Designing a minibinder against PhnA

How does a small helical protein grip a surface where exposed tryptophan and methionine sit among acidic side chains? Greasy groups favor cover, while charged and backbone groups need polar partners to replace any water they lose. This is the problem posed by our site on the alkylphosphonate utilization operon protein PhnA from Nonlabens. All structures and changes in binding here are computational predictions, and none has been confirmed by measurement.

The target: MVQFEVENTGFDQFENEVILCSNCEEQINEVVPVDENHWRLLNDSIWHPVIAIQVLSYRLLHQFNQFSWTRDLIEMMYMEDEVKNWADSALIKTPQIVHKDCNGNLLKKGDSVVLIKDLDVKGTSFVAKRGTAVHNINLDHENENHIEGRVNSQYIVILTQYVKKTK

The starting binder, 85 residues long: SSRKLRNLMPSFLRVFPQASPEEKILLSKRMFKVLARQAGVDADSEEGKKLEELLIELLMKGKSTSERMEAAKEIARKLGIDVDQ

The binder meets the target with its first two helices. Every mutation is in the binder, and each mutant is built on and compared with the reference, the best design so far.

1. Problem: Does K4->L + K33->W improve predicted binding? Solution: No, it makes it far worse. In the reference, binder K4 in helix 1 lies against target D72 and M76 and forms a salt bridge with target E75, while binder K33 in helix 2 hydrogen-bonds to target Y78. The mutant has no reliably modelled placement. Losing positive charge beside an acidic surface is a plausible cause, but we cannot separate the two mutations.

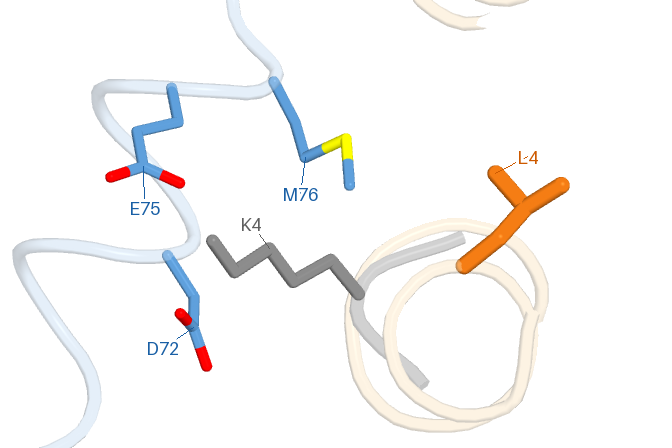
K4->L, with the old side chain in gray, the new one in orange, and target D72, E75 and M76 in blue. In every panel, a dashed line is a polar contact in that particular model; the text goes by what most predictions agree on, which may be fewer bonds.

2. Problem: Can you tell me whether K4->H improves or worsens binding? Solution: It is predicted to worsen it. Histidine keeps none of the lysine's contacts with target D72, E75 and M76, although binder V34 gains contact with that methionine. Shorter and mostly uncharged, histidine probably cannot stand in for lysine at this acidic patch.

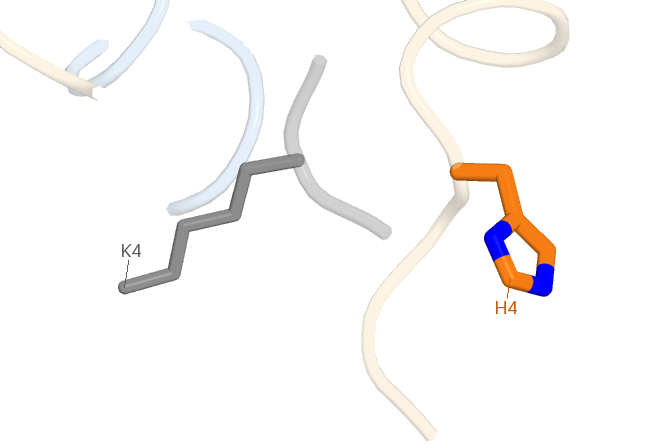
K4->H, with the old binder laid onto the new pose and no target residue near enough to draw.

3. Problem: Is R14->H + R37->H expected to enhance or reduce affinity? Solution: It is expected to reduce it sharply. Binder R14 in helix 1 forms a salt bridge with target D44, and binder R37 in helix 2 hydrogen-bonds to the backbone of target E75, M76 and M77. With both replaced, no dependable arrangement of the complex emerges. Either substitution, or both, could be responsible.

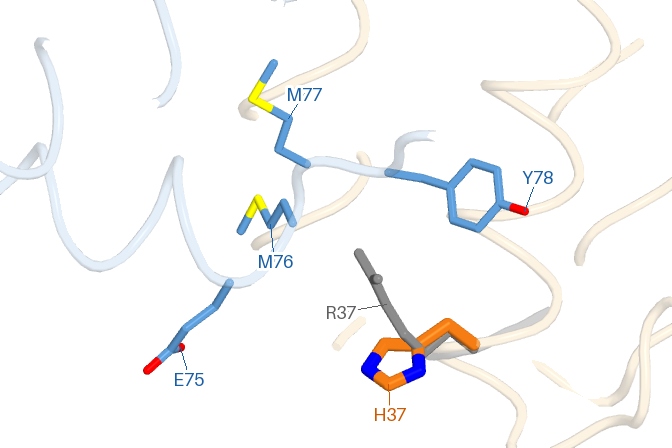
R37->H beside target E75, M76, M77 and Y78.

4. Problem: How is binding affected by L26->A + R37->Q? Solution: Positively, in the prediction, and this mutant becomes the reference. Binder position 26 in helix 2 has no lasting target contact before or after. Binder Q37 gives up the arginine's backbone hydrogen bonds and only grazes target E75 through Y78, while binder K33 gains a salt bridge with target E80. That bridge may help, but neither mutation can claim the gain alone.

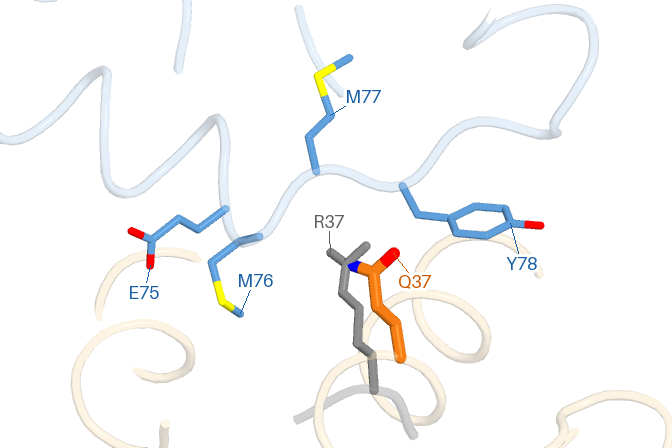
R37->Q beside target E75, M76, M77 and Y78.

5. Problem: Does L8->S improve binding? Solution: No, predicted binding is worse. Binder L8 in helix 1 rests against both target W47 and M76, whereas serine reaches only the methionine. Binder K4 and Q38 also lose contact with target M76, and the bridge to target E80 disappears. In this reference, the smaller side chain seems to remove nonpolar contact with nothing to make up for it.

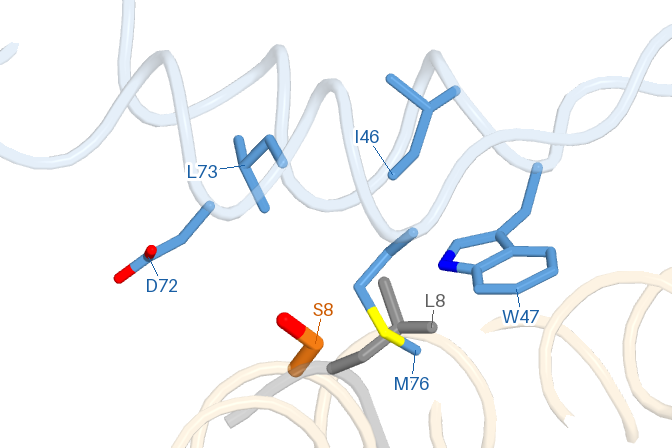
L8->S among target I46, W47, D72, L73 and M76.

6. Problem: Can you tell me whether A19->L improves or worsens binding? Solution: It worsens predicted binding. The alanine, in a binder loop, has no stable target contact, and leucine reaches target P49. Meanwhile binder L8 trades target W47 for L73, and binder K4 leaves target M76 and takes over the salt bridge to target D72 from binder R3. These shifts along helix 1 may cost more than the new contact earns.

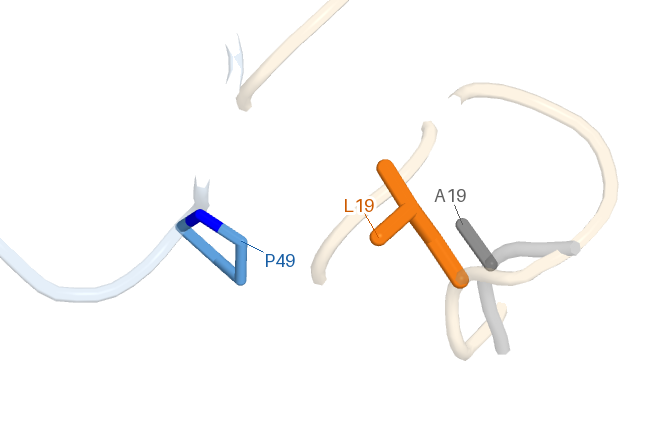
A19->L beside target P49.

7. Problem: Is R3->M expected to enhance or reduce affinity? Solution: It is expected to reduce it. Binder R3 in helix 1 pairs with target D72, while methionine finds no lasting partner. Binder K4 also loses its contact with that aspartate, and binder Q38 leaves target M76. Removing a positive charge may loosen this end of the helix from the acidic patch.

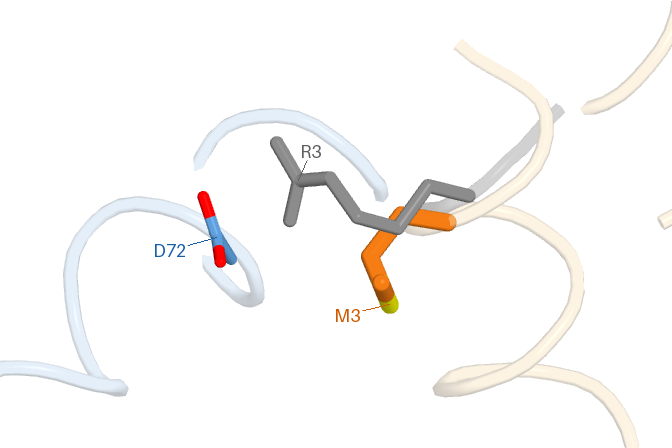
R3->M beside target D72.

8. Problem: How is binding affected by L8->N? Solution: Very negatively, by prediction. Asparagine still touches target W47 and M76, as leucine does, and adds a hydrogen bond to the tryptophan. However, binder R3 and K4 lose their hold on target D72, and binder K33 loses target E80. An amide is costly to strip of water, and a hydrogen bond may not repay that cost between greasy neighbors.

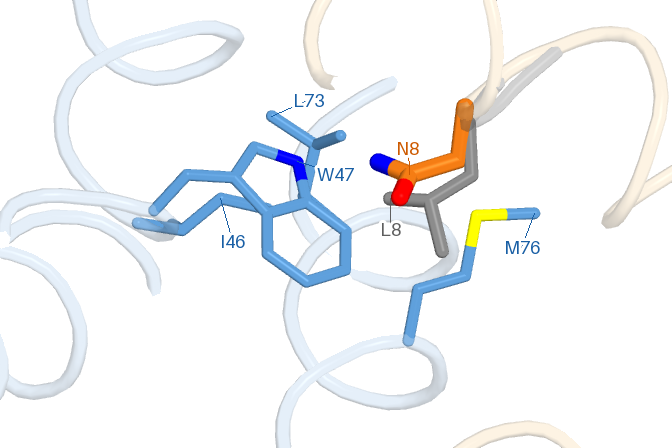
L8->N among target I46, W47, L73 and M76, with the old binder laid onto the new pose.

9. Problem: Does L8->S + G62->A improve binding? Solution: No, modelled binding is far worse. Binder S8 again keeps target M76 and loses W47, with the same losses elsewhere as in mutant 5, though binder V34 now meets target M77. Binder loop position 62 stays off the target. Since serine alone does less harm, alanine may strain a loop suited to glycine; the contacts do not explain the extra drop.

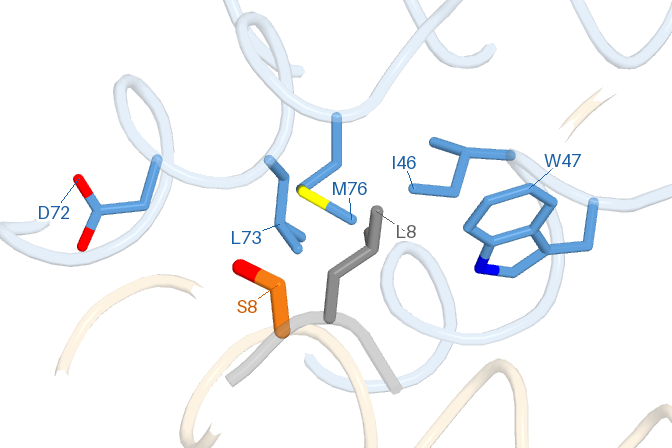
L8->S with target I46, W47, D72, L73 and M76.

10. Problem: Can you tell me whether Q38->P improves or worsens binding? Solution: It is predicted to worsen it greatly. Binder Q38 in helix 2 leans on target M76. Proline loses that contact, and binder K4 loses target D72. Proline also lacks the backbone NH that a helix uses for hydrogen bonding, so it probably distorts helix 2.

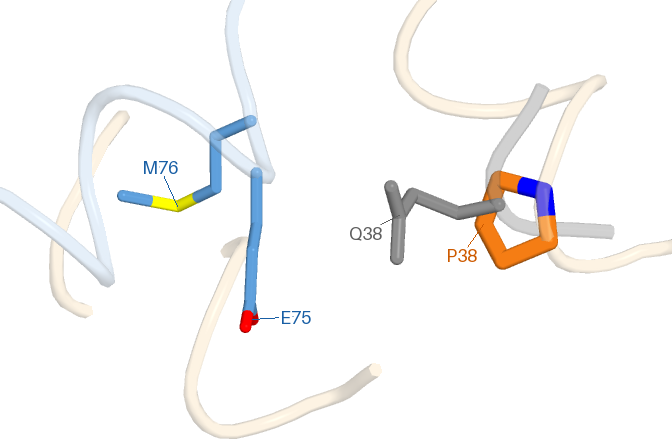
Q38->P beside target E75 and M76.

11. Problem: Is R30->Q + Q38->F expected to enhance or reduce affinity? Solution: It is expected to reduce it. Binder R30 in helix 2 hydrogen-bonds to the backbone of target I46, W47 and H48 and lies against target W47 and Q54. Glutamine stays on the tryptophan but bonds to the backbone of target Y78 instead. Binder F38 preserves the contact with target M76, and the bridge to target E80 is lost. The missing arginine network is a likely cause, though the pairing leaves it unproven.

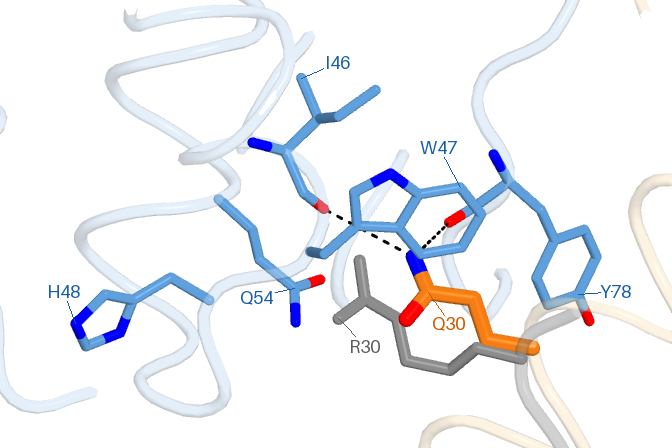
R30->Q among target I46, W47, H48, Q54 and Y78.

12. Problem: How is binding affected by R30->M + V34->T? Solution: Negatively, with a large predicted loss. Binder M30 still covers target W47, but its side chain cannot donate hydrogen bonds to the target backbone. Binder position 34, also in helix 2, only skims target W47, M76 and Y78 with either residue. The contacts point toward the lost arginine, although a more polar threonine could contribute.

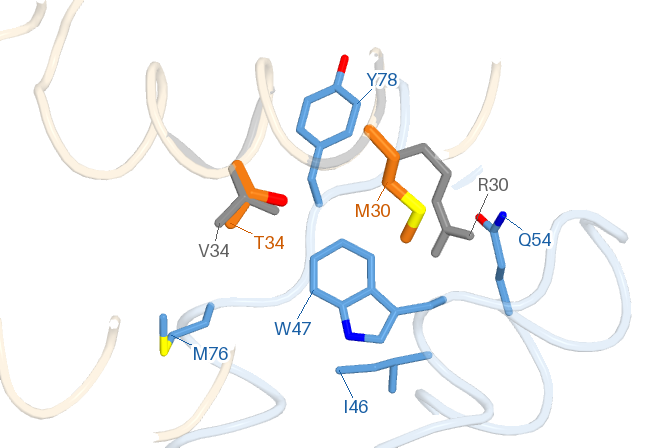
R30->M + V34->T with target I46, W47, Q54, M76 and Y78, the old binder laid onto the new pose.

13. Problem: Does F12->L + R30->K improve binding? Solution: No, the prediction is far worse. Binder F12 in helix 1 and binder R30 both lie against target W47, and the mutant's placement is too uncertain to assign new contacts. Lysine keeps the charge but lacks arginine's flat array of hydrogen-bond donors, while leucine gives up an aromatic ring. Either difference could matter.

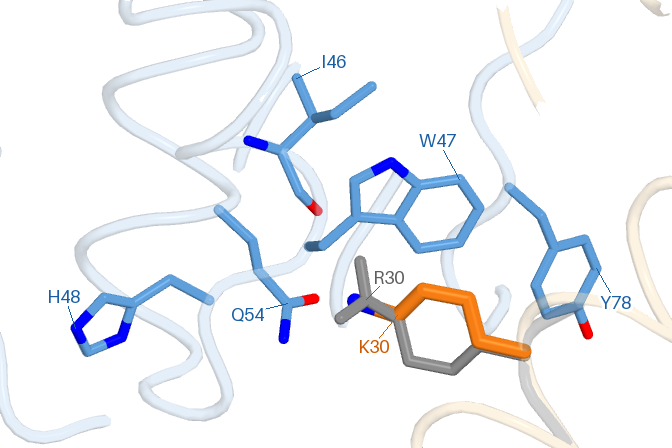
R30->K with target I46, W47, H48, Q54 and Y78, the mutant laid onto the earlier design's pose.

14. Problem: Can you tell me whether P17->K improves or worsens binding? Solution: It improves predicted binding and is carried into the reference. Neither residue at this helix 1 position has a lasting target contact. Elsewhere, binder K4 replaces R3 in the salt bridge to target D72, and binder Q37 and Q38 gain hydrogen bonds to the backbone of target M77 and E75, respectively. Binder S11 loses its hydrogen bond to target W47, and the bridge to target E80 goes. The benefit looks indirect, perhaps because removing proline lets the helix settle differently.

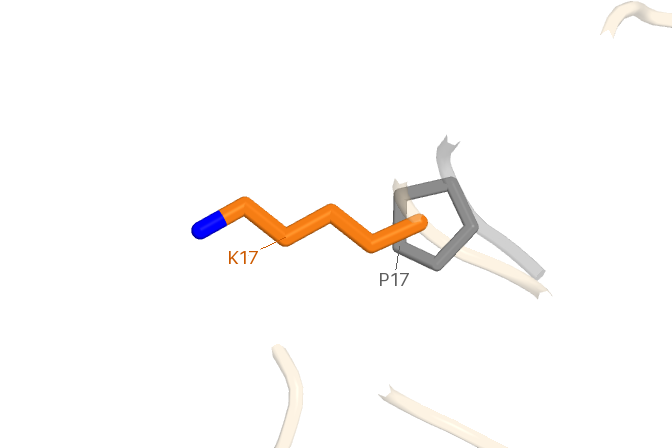
P17->K, with no target residue near enough to draw.

15. Problem: Is E74->K expected to enhance or reduce affinity? Solution: It is expected to do neither, and the reference stays. Binder position 74 in helix 4 engages the target with neither side chain, so the charge reversal is probably too remote to matter much.

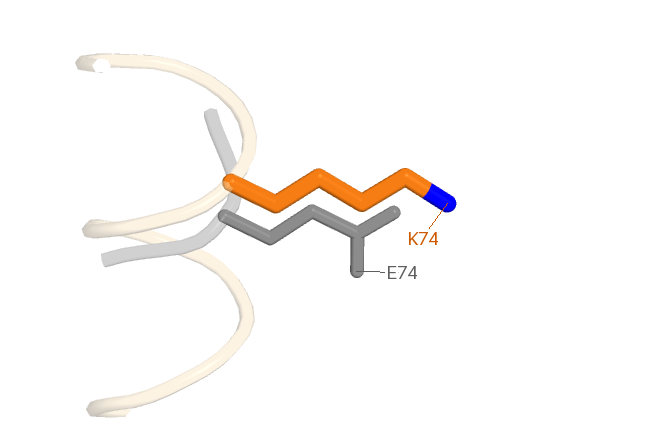
E74->K, with no target residue close enough to show.

16. Problem: How is binding affected by K4->E + L5->I? Solution: Negatively, as modelled. Binder K4 forms salt bridges with target D72 and E75, and glutamate puts a negative charge beside those same acids. Binder I5 in helix 1 keeps the leucine's contact with target M76, and binder E23 gains target P49. Repulsion is the natural inference, although isoleucine's share is not isolated.

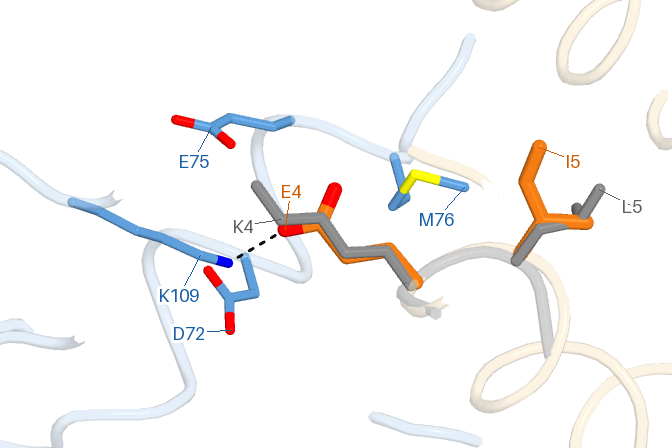
K4->E + L5->I with target D72, E75, M76 and K109, the old binder laid onto the new pose.

17. Problem: Does L8->S + A19->L improve binding? Solution: Yes, it is predicted to, and this mutant becomes the reference. Binder S8 keeps target M76 but releases W47, while binder L19 and E23 gain target P49. Binder S11 moves its hydrogen bond from the backbone of target N43 to target D44. Binder L5 loses target M76, and binder Q37 loses its bond to target M77. Each mutation alone is unfavorable in the earlier reference, so together they may allow a different seating. Binder K17 is now present too, and may be part of the reason.

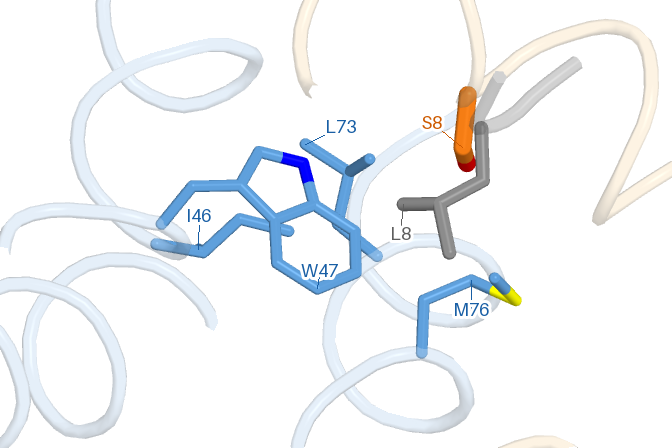
L8->S among target I46, W47, L73 and M76.

18. Problem: Can you tell me whether L19->V + R30->W improves or worsens binding? Solution: It greatly worsens predicted binding. In the reference, binder L19 touches target P49 and binder R30 bonds to the backbone of target I46 through H48. The mutant has no trustworthy bound arrangement. Valine may be too short, and bulky tryptophan cannot reproduce arginine's hydrogen bonds, but we cannot divide the blame.

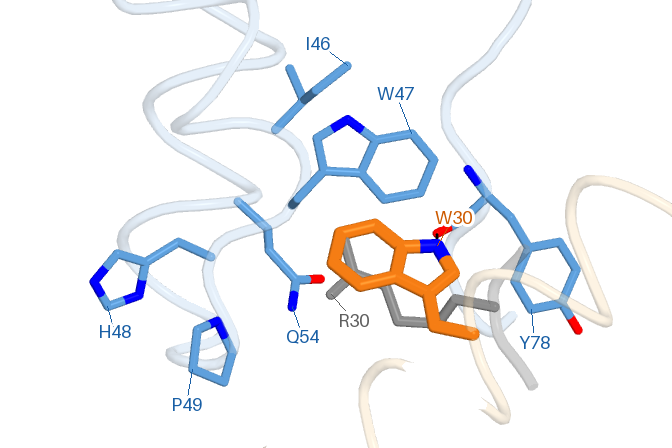
R30->W among target I46, W47, H48, P49, Q54 and Y78.

The best design overall is mutant 17, predicted to be far better than the start. It carries L8->S + P17->K + A19->L + L26->A + R37->Q.

Its sequence: SSRKLRNSMPSFLRVFKQLSPEEKIALSKRMFKVLAQQAGVDADSEEGKKLEELLIELLMKGKSTSERMEAAKEIARKLGIDVDQ

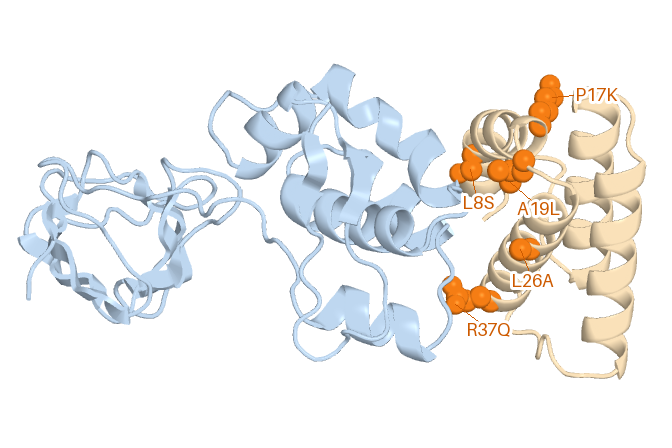
The whole final complex, with the target in pale blue, the binder in pale orange and the side chains that differ from the start as orange spheres.

So what does this target want? In the confidently modelled final interface, the predictions favor nonpolar cover for target W47, supplied by binder F12, V15, L27 and M31. They also favor arginine at binder position 30, lying on that ring while bonding to the nearby target backbone. Every mutant replacing it fares worse, though each carries a second mutation.

Around this center, the predictions favor positive charge facing the acids, with binder K4 at target D72 and E75 and binder R14 at target D44, where binder S11 adds a hydrogen bond. Binder K4, S8 and V34 cover target M76, binder K33 and V34 meet target Y78, and binder L19 and E23 meet target P49. Binder S8 and L19 are favored only as a pair, in a design that already has K17, so mutations that disappoint separately can deserve a test together.

On the binder, the predictions argue against removing the positive charge at position 3 or 4, asparagine at 8, proline at 38 and probably alanine at 62. A new contact is no guarantee of a predicted gain, so each mutation has to be judged across the whole interface.